Student: The target is a NIPSNAP domain-containing protein from Alkalihalobacillus: MTKELQIFMEYKVKQEMIEEYEKLMSSILQQLEVLGATDINWFVASDQPYLYVEMFKVETHRQYEEIKQIRQSTSEPIFGKMIPLIEGGEKKIHCWAFERKE

The starting antibody Fv, numbered sequentially along each chain, is: VH: QVQLVESGGGVVQPGRSLRLSCAASGFTFKKVQMHWVRQAPGKGLEWVAVIFPDEVIISYIESVKGRFTISRDNSKNTLYLQMNSLRVEDTAVYYCALLMSSGSKSFDNWGQGTLVTVSS VL: DVVMTQSPLSLAVTLGQPASISCRSTQSRFEVLRKLLFNWFQQRPGQSPRRLIYKASTRDSGVPDRFSGSESGTDFTLKISRVEAEDVGLYYCMQSFSLPITFGQGTKVEIK

Predicted structure:
């Protein structure tokens, strides 16, 4: 029995890379959809400079684990292009999966 | 309905150039990655290139790197393939394609193709 | 690069009989994403390719239920339960998980 998961992905973008990062995100969001993510949302924190959050849903815990691995891989040809733009690199791309209680 | 229409094919000598175009409609073109796939006469399908919505993430098969340039004009819903230094082995029908694995509706994901013939 | 190996490359089938086409993908630690981004295409004589199956086993809209896809690890199978005359043509597996995108060699299905 698999339960749909709400994914939360959080990172800070290097201040000097904001423009490049935001341009890249059109491709990142499209590729998330290709990997089976749904209800994709992209936010910047209102009270923390350069902090971005992505929220999306996946169907299984294994799908989440595989996407998390890809998002933190510097050699991945699409998502890897994001990592040099992130303060602290791949180790500072935080990702959690939550089950809805309601 | 999704519609993709390729144009620009023809007969050219080796070393010459051609520019292919693909007119797209029926979907939000600027939000999706677009592909070129080719098929040499009597041969199988070969992926050629992709361009992502940001127009920066671009990838090619090795045999065309440095000779072909994929591009897009999101305001005109048009995909392009500039083919320089053409070789006989580039002879193929070229398809413009949506290769989205998450698609759930039946619609035209491939154009009709445009033939490029490179011969002396 | 991900190699997609189709078998058989040519298949002659009597009308109304089943057909089975196999495709083996290069091993990957991304099992879910490999399945999610695995497709089967049909190309009838003189036509553009048409998607039959996506996500390894989901029929595309308008595809007859005599077509089915299944998978086990890196082995994928397309089955036609009862071959009809209109099923003549080329069949390709394709993976889009890894760049470059790669196709199998193709399987030619004929009526004998």
């Amino acid at each position: 029995m698999t339960k749909e998961l709400q994914i939360f992905m959080e990172y800070k973008v290097k201040q000097e890379m904001i423009e490049e990062y935001e341009k890249l995100m059109s491709s990142i969001l499209q590729q998330l959809e290709v990997l089976g993510a749904t209800d994709i949302n992209w936010f910047v924190a209102s009270d923390q400079p350069y902090l971005y959050v992505e929220m999306f849903k996946v169907e299984t815990h294994r799908q989440y684990e595989e996407i998390k691995q890809i998002r933190q891989s510097t050699s991945e040809p699409i998502f890897g292009k994001m990592i040099p733009l992130i303060e602290g690199g791949e180790k500072k791309i935080h990702c959690w999966a939550f089950e809805r209680k309601e | 309905q999704v519609q993709l229409v390729e144009s620009g094919g023809g007969v050219v000598q080796p070393g010459r150039s051609l520019r292919l175009s693909c007119a797209a409609s029926g979907f939000t073109f600027k939000k999706v990655q677009m592909h070129w796939v080719r098929q040499a006469p009597g041969k199988g399908l070969e992926w050629v290139a992709v361009i992502f919505p940001d127009e920066v993430i671009i990838s090619y098969i090795e045999s065309v790197k440095g000779r072909f340039t994929i591009s897009r004009d999101n305001s005109k819903n048009t995909l392009y393939l500039q083919m320089n230094s053409l070789r006989v082995e580039d002879t193929a029908v070229y398809y413009c394609a949506l290769l989205m694995s998450s698609g759930s509706k039946s619609f035209d994901n491939w154009g009709q193709g445009t033939l490029v013939t490179v011969s002396s | 690069d991900v190699v997609m190996t189709q078998s058989p490359l040519s298949l002659a089938v009597t009308l109304g009989q089943p057909a089975s086409i196999s495709c083996r993908s290069t091993q990957s630690r991304f099992e879910v994403l490999r399945k999610l981004l695995f497709n089967w295409f049909q190309q009838r004589p003189g036509q553009s390719p048409r998607r039959l199956i996506y996500k390894a086993s989901t029929r595309d809209s308008g595809v007859p239920d005599r077509f089915s896809g299944s998978e086990s690890g890196t082995d994928f199978t397309l089955k036609i339960s009862r071959v009809e005359a209109e099923d003549v043509g080329l069949y390709y597996c394709m993976q889009s998980f890894s760049l470059p995108i790669t196709f199998g060699q193709g399987t030619k299905v004929e009526i004998k």

Tutor: Every structure and every effect on binding here comes from computation, not experiment.

Student: Suppose the first trial introduces H:F52L, H:D54S and L:F30V, where H: and L: mark the binder's heavy and light chains and unprefixed residues are the target's. H:F52 touches S27, Q31 and I78; H:D54 touches K23 and L24 and hydrogen-bonds to S27; L:F30 lies against E66, Q69 and I70. What happens to binding?

Tutor: It would probably weaken greatly. No reliable bound structure emerges, so the contacts cannot explain it, though removing two aromatic rings and a carboxylate together may be too much.

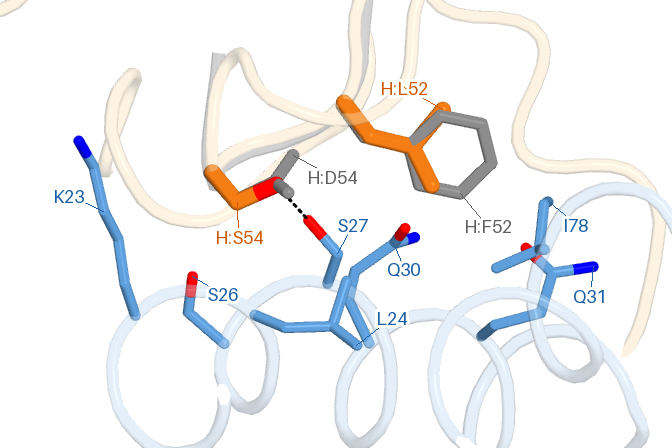
H:D54S and H:F52L near target K23, S27, Q31 and I78, with old side chains gray, new ones orange and the target blue. Throughout, dashed lines are the polar contacts of just the one model drawn; the description keeps to bonds found in a majority of the models.

Student: Are H:F52Y, H:D54E and H:S102A together an improvement or a regression? H:S102 only grazes E33 and V34.

Tutor: A predicted regression. The tyrosine adds a hydrogen bond to Q31 and the alanine meets V34, but the glutamate keeps only K23. It may be too long to bond with S27 as aspartate does.

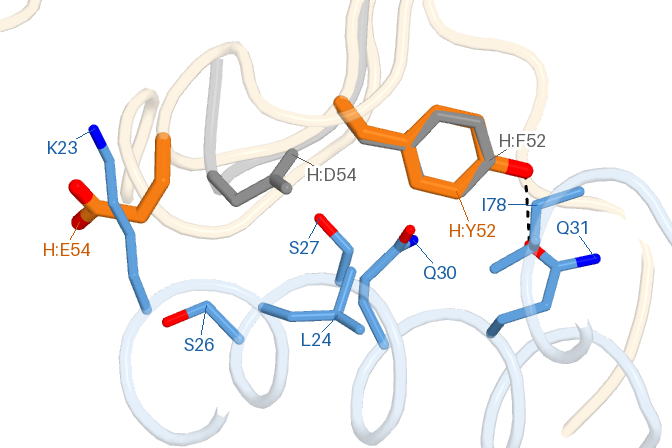
H:F52Y and H:D54E near target K23, S27 and Q31.

Student: Tell me whether H:I57G, L:L33F and L:L36V gain or lose affinity. H:I57 touches L24, I78 and K81. Both leucines touch L35, and L:L33 also bonds to E66 through its backbone.

Tutor: They lose much predicted affinity. The phenylalanine reaches Q63, I67 and I70, but glycine and valine hardly meet the target. Those lost hydrophobic contacts probably outweigh the gain.

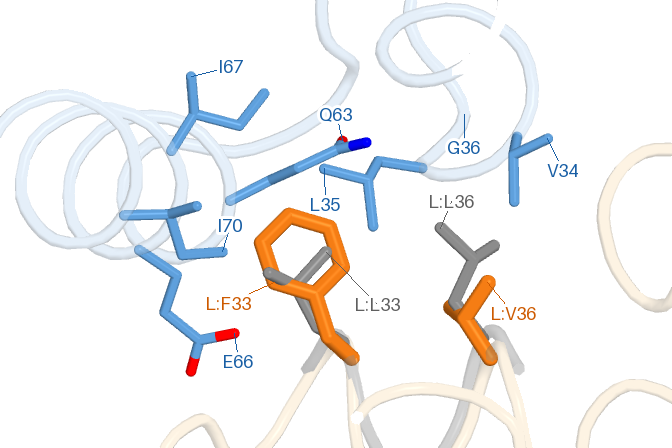
L:L33F and L:L36V near target L35, E66 and I70.

Student: What if we introduce H:T28S, L:F30N and L:L99V? H:T28 has no lasting contact, L:F30 covers E66, Q69 and I70, and L:L99 rests on P77.

Tutor: Binding would probably weaken. H:S28 stays clear, the asparagine only skims the ring's partners, and the valine leaves P77. Smaller side chains seem to cover these surfaces poorly.

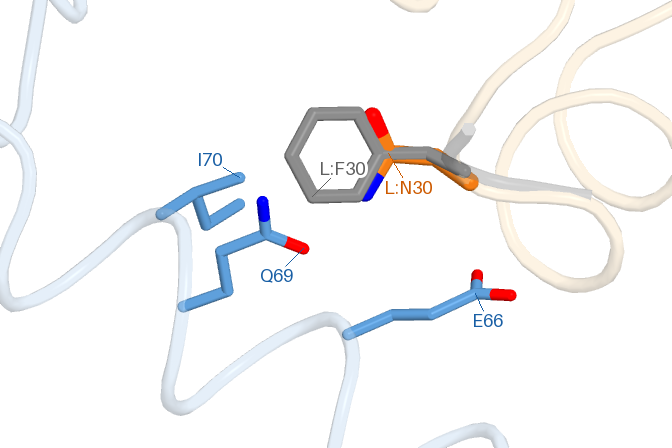
L:F30N near target E66, Q69 and I70.

Student: How do H:F52I, H:P53V and L:L37F compare with the best design so far? H:F52 spans S27, Q31 and I78, H:P53 touches S26 and S27, and L:L37 touches V34.

Tutor: A large predicted regression. L:F37 adds L35, but H:I52 keeps only I78, H:V53 shifts to Q30, and H:D54 loses its backbone bond to S27. The branched pair may unsettle CDR-H2, the loop facing this helix.

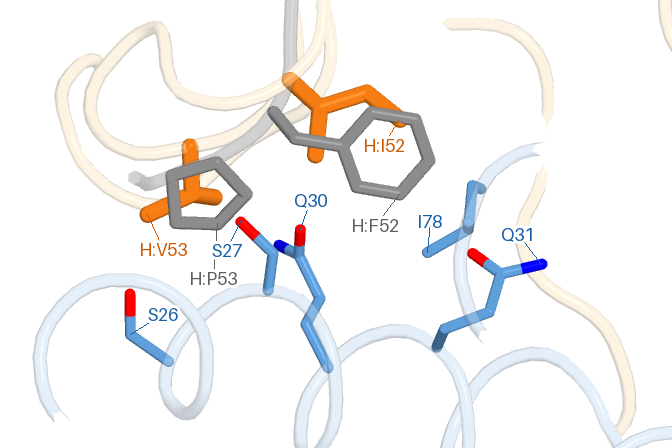
H:F52I and H:P53V near target S27, Q30 and I78.

Student: Does affinity rise or fall with H:P53R, L:V32Q and L:L33I? The proline meets S26 and S27, L:V32 meets R62, Q63 and E66, and L:L33 meets L35 and E66.

Tutor: Predicted affinity falls sharply. The new residues keep all those partners except Q63, but H:Q33 loses its hydrogen bonds to Q30 and Q31. The cost may be indirect, and its source is unclear.

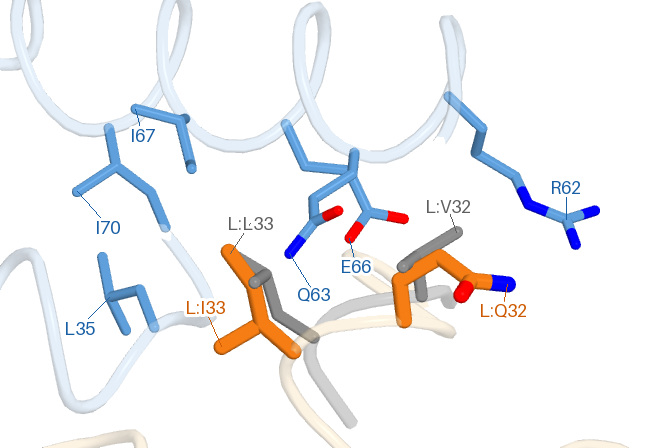
L:L33I and L:V32Q near target L35, R62, Q63 and E66.

Student: Suppose we try H:P53T, L:L33W and L:L36A. The proline sits by S26 and S27, and both leucines lean on L35. What happens?

Tutor: Binding would likely weaken greatly. The threonine bonds to S26 and the tryptophan to Q63 and E66, but the alanine nearly lets go of L35, and H:Q33 and H:F52 lose Q31. Local gains apparently come at the expense of the wider fit.

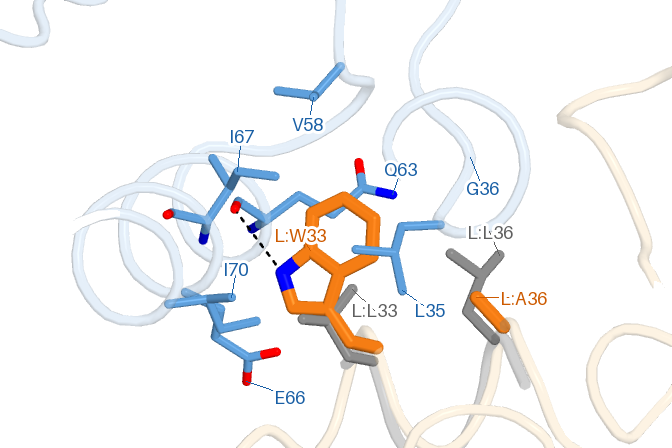
L:L33W and L:L36A near target L35, Q63 and E66.

Student: Is combining H:P53M, L:F30S and L:L99V an improvement or a regression? The old residues touch S26 and S27, the E66 to I70 stretch, and P77, respectively.

Tutor: A large predicted regression. The methionine meets S27 and Q30, and the valine keeps P77. The serine bonds to E66 but abandons Q69 and I70, suggesting that polar bonds cannot replace the ring's broad contact.

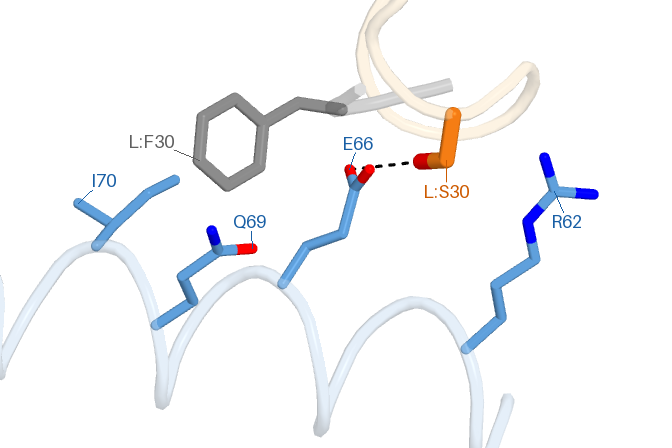
L:F30S near target R62, E66, Q69 and I70.

Student: Tell me whether L:L37R, L:F97M and L:L99W gain or lose affinity. The original residues touch V34, I70 and P77, respectively.

Tutor: They lose much predicted affinity. Each keeps its partner and the tryptophan adds I78, yet H:P53 and H:D54 lose packing against S27. Bulkier light-chain residues may shift the whole binder.

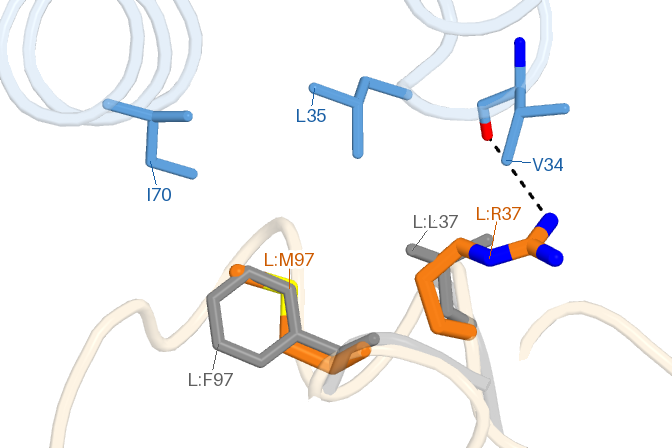
L:L37R and L:F97M near target V34, L35 and I70.

Student: What would H:K31Y, H:D54Y and L:L33Y do? H:K31 brushes Q30, H:D54 bonds to S27, and L:L33 touches L35 and E66.

Tutor: Binding would probably weaken. H:Y31 makes a backbone bond to Q30 and L:Y33 reaches I70, but H:Y54 keeps only K23, and H:Q33 loses Q30 and Q31. Those missing hydrogen bonds are a plausible cause.

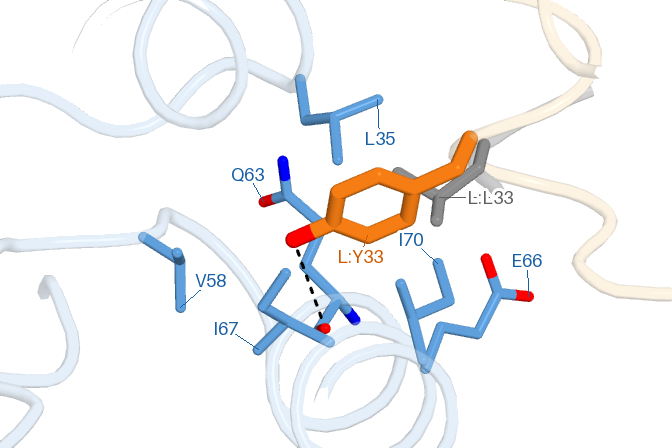
L:L33Y near target L35, E66 and I70.

Student: Do H:P53L, H:S102A and L:E31P improve on the best design so far or fall behind? H:P53 touches S26 and S27, H:S102 grazes E33 and V34, and L:E31 bonds to E66 through its backbone.

Tutor: A predicted improvement, and all three carry forward. The leucine adds Q30 while keeping both serines, and the alanine settles against V34, although the new proline gives up the E66 bond. Better nonpolar packing may explain it, but no mutation is isolated, and H:S102A also appeared in a weaker prediction.

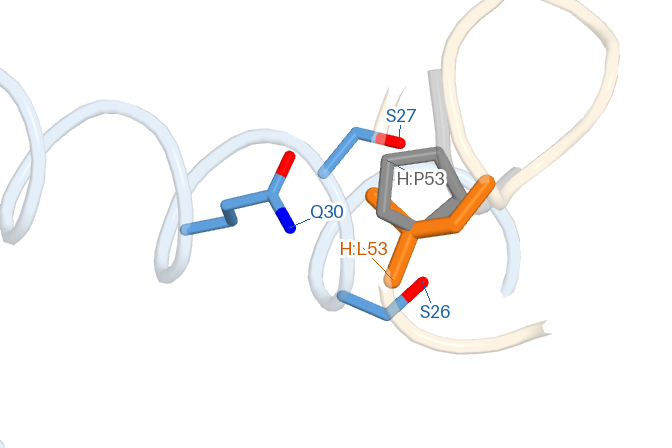
H:P53L near target S26, S27 and Q30.

Student: Is affinity gained or lost with H:L53N, H:D54L and L:V32I? H:L53 covers S26, S27 and Q30, H:D54 touches L24 and bonds to S27, and L:V32 meets R62, Q63 and E66.

Tutor: Much is lost, by prediction. The isoleucine keeps the valine's contacts, but positions H:53 and H:54 now reach only S26. Losing their hold on S27 is the likelier cause.

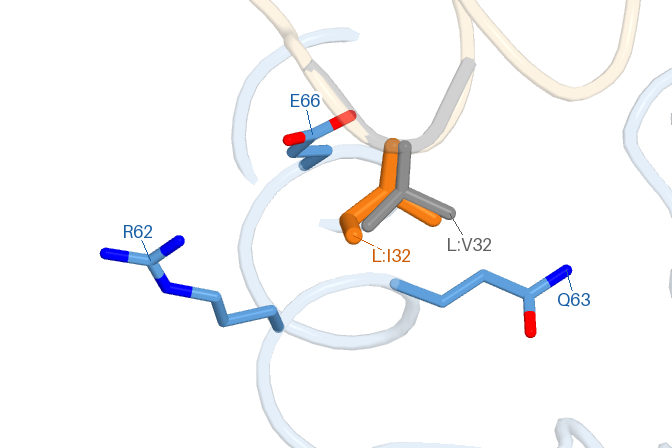
L:V32I near target R62, Q63 and E66.

Student: Suppose we introduce H:D54N, L:F30M and L:L33E. H:D54 bonds to S27, L:F30 covers E66, Q69 and I70, and L:L33 touches L35 and E66. What happens?

Tutor: Binding would likely weaken greatly. The complex is too uncertain to read contacts from, though a glutamate beside hydrophobic L35 and acidic E66 is chemically unpromising.

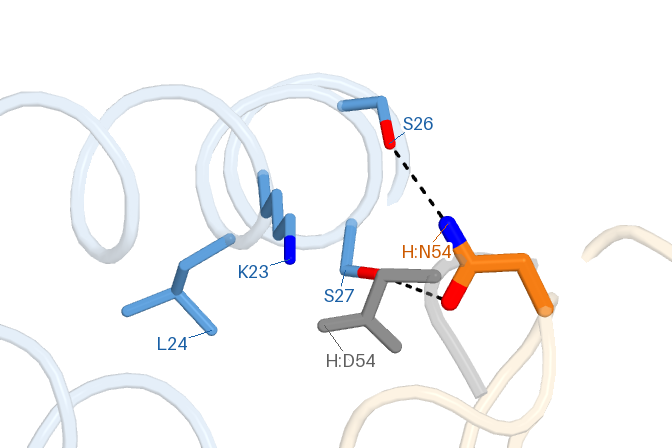
H:D54N near target K23, L24, S26 and S27.

Student: Are H:V56I, H:K105A and L:I101Y an improvement or a regression? H:V56 touches K23, and the others have no stable contact.

Tutor: A predicted improvement, so all three stay. The isoleucine adds L24, the tyrosine brushes Q31 and I78, and the alanine remains clear. L:L33 gains I67, while H:Q33 loses Q31 and L:L36 loses L35. Extra hydrophobic reach may help, but the credit cannot be divided.

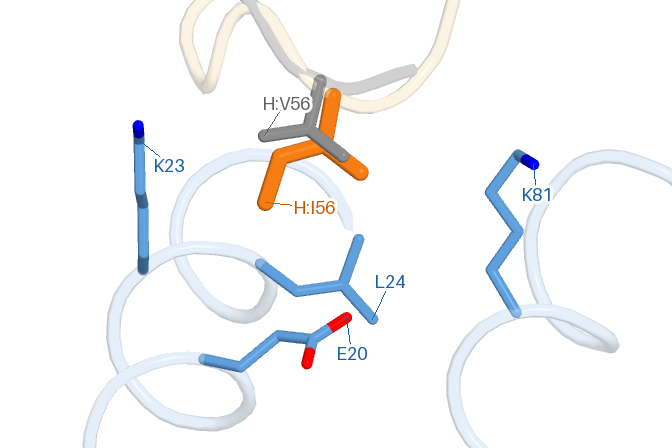
H:V56I near target K23 and L24.

Student: Tell me whether H:K30S, H:G103S and L:F97L gain or lose affinity. H:K30 makes no lasting contact, H:G103 skims E33, and L:F97 now only grazes L35 and I70.

Tutor: They gain predicted affinity and carry forward. H:S103 and the backbone of H:S104 bond to E33, and H:Q33 regains Q31, though L:L37 slips from V34. The other two mutations leave their own contacts unchanged, so pairing hydrogen-bond donors with the E33 carboxylate is a plausible reason.

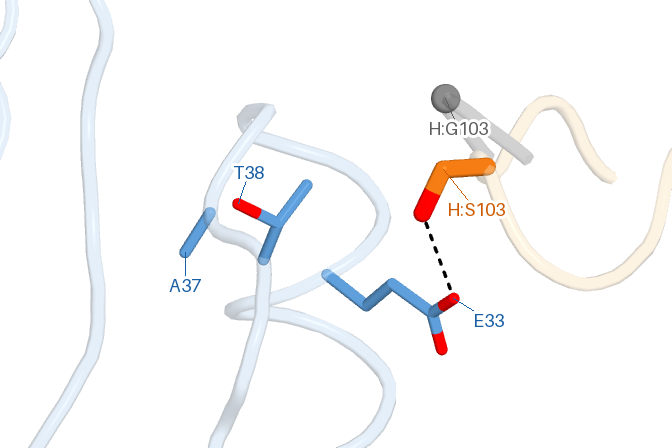
H:G103S near target E33, A37 and T38.

Student: What would happen with H:I57P, L:L37F and L:L99I? H:I57 touches L24 and I78, L:L37 brushes V34 and L35, and L:L99 touches P77 and I78.

Tutor: Binding would probably weaken greatly. The phenylalanine presses closer and the isoleucine keeps its partners, but the proline trades L24 for K81, and H:D54 loses L24 and its backbone bond to S27. Proline may distort CDR-H2.

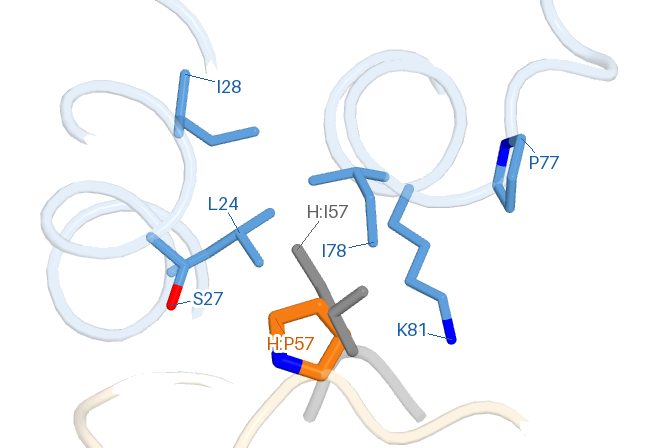
H:I57P near target L24, I78 and K81.

Student: Are H:F52Y, H:L53N and L:L99F a step forward or back? H:F52 meets S27, Q31 and I78; H:L53 meets S26, S27 and Q30; L:L99 meets P77 and I78.

Tutor: A large predicted step back. L:F99 keeps its partners, the tyrosine bonds to Q31 and the asparagine to S26. However, the leucine's packing disappears, as do the H:Q33 bond to Q31 and the H:D54 backbone bond to S27. The new bonds seem a poor exchange.

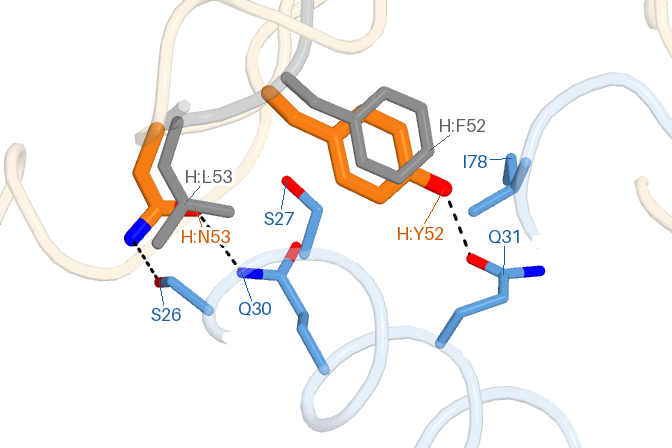
H:F52Y and H:L53N near target S26, S27 and Q31.

Student: Do H:V32N, H:I56K and L:L37F gain or lose affinity? H:V32 grazes Q30, H:I56 touches K23 and L24, and L:L37 brushes V34 and L35.

Tutor: They lose much predicted affinity. The asparagine still grazes Q30 and the phenylalanine packs closer, but the lysine drops L24 and puts positive charge beside K23. H:S104 also loses its bonds to E33. Either change could be costly.

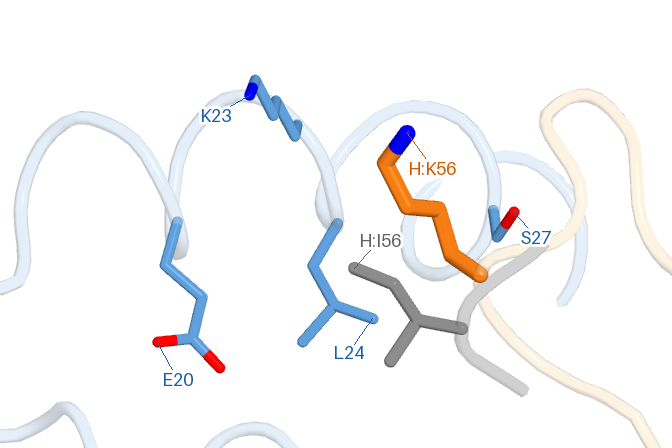
H:I56K near target E20, K23 and L24.

Student: Which design is best overall?

Tutor: The one carrying H:K30S, H:P53L, H:V56I, H:S102A, H:G103S, H:K105A, L:E31P, L:F97L and L:I101Y. It is predicted to bind far better than the start, with a confidently modelled interface: VH: QVQLVESGGGVVQPGRSLRLSCAASGFTFSKVQMHWVRQAPGKGLEWVAVIFLDEIIISYIESVKGRFTISRDNSKNTLYLQMNSLRVEDTAVYYCALLMSASSASFDNWGQGTLVTVSS VL: DVVMTQSPLSLAVTLGQPASISCRSTQSRFPVLRKLLFNWFQQRPGQSPRRLIYKASTRDSGVPDRFSGSESGTDFTLKISRVEAEDVGLYYCMQSLSLPYTFGQGTKVEIK

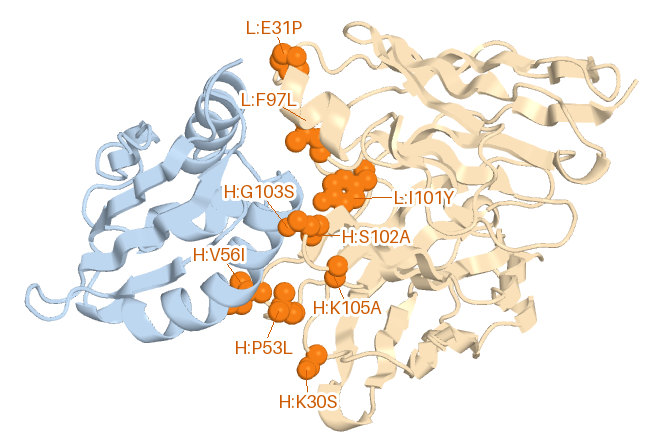
The whole final complex, with the target pale blue, the binder pale orange and side chains that differ from the start as orange spheres.

Student: What does this target want from a binder?

Tutor: Mutations always come in groups here, so individual preferences are inferences. Along the helix from K23 to L35, the predictions favor phenylalanine at H:52, leucine at H:53 and a short aspartate at H:54 bonding to S27, with isoleucines at H:56 and H:57 covering L24. Further along, they favor H:Q33 bonding to Q31, a small alanine at H:102 against V34, and serines at H:103 and H:104 donating hydrogen bonds to E33.

On the helix from R62 to I70, they favor an aromatic ring at L:30, with valine at L:32 and leucine at L:33 offering backbone bonds to E66. Leucine at L:99 covers P77 and I78.

They disfavor replacing H:D54 or L:F30, shrinking hydrophobic contact residues, putting glycine or proline at H:57, and placing like charges beside K23 or E66. Larger rings at L:33, L:37 or L:99 appear only in weaker predictions, so avoid adding local contacts at the expense of the hold on S27, Q31 and E33.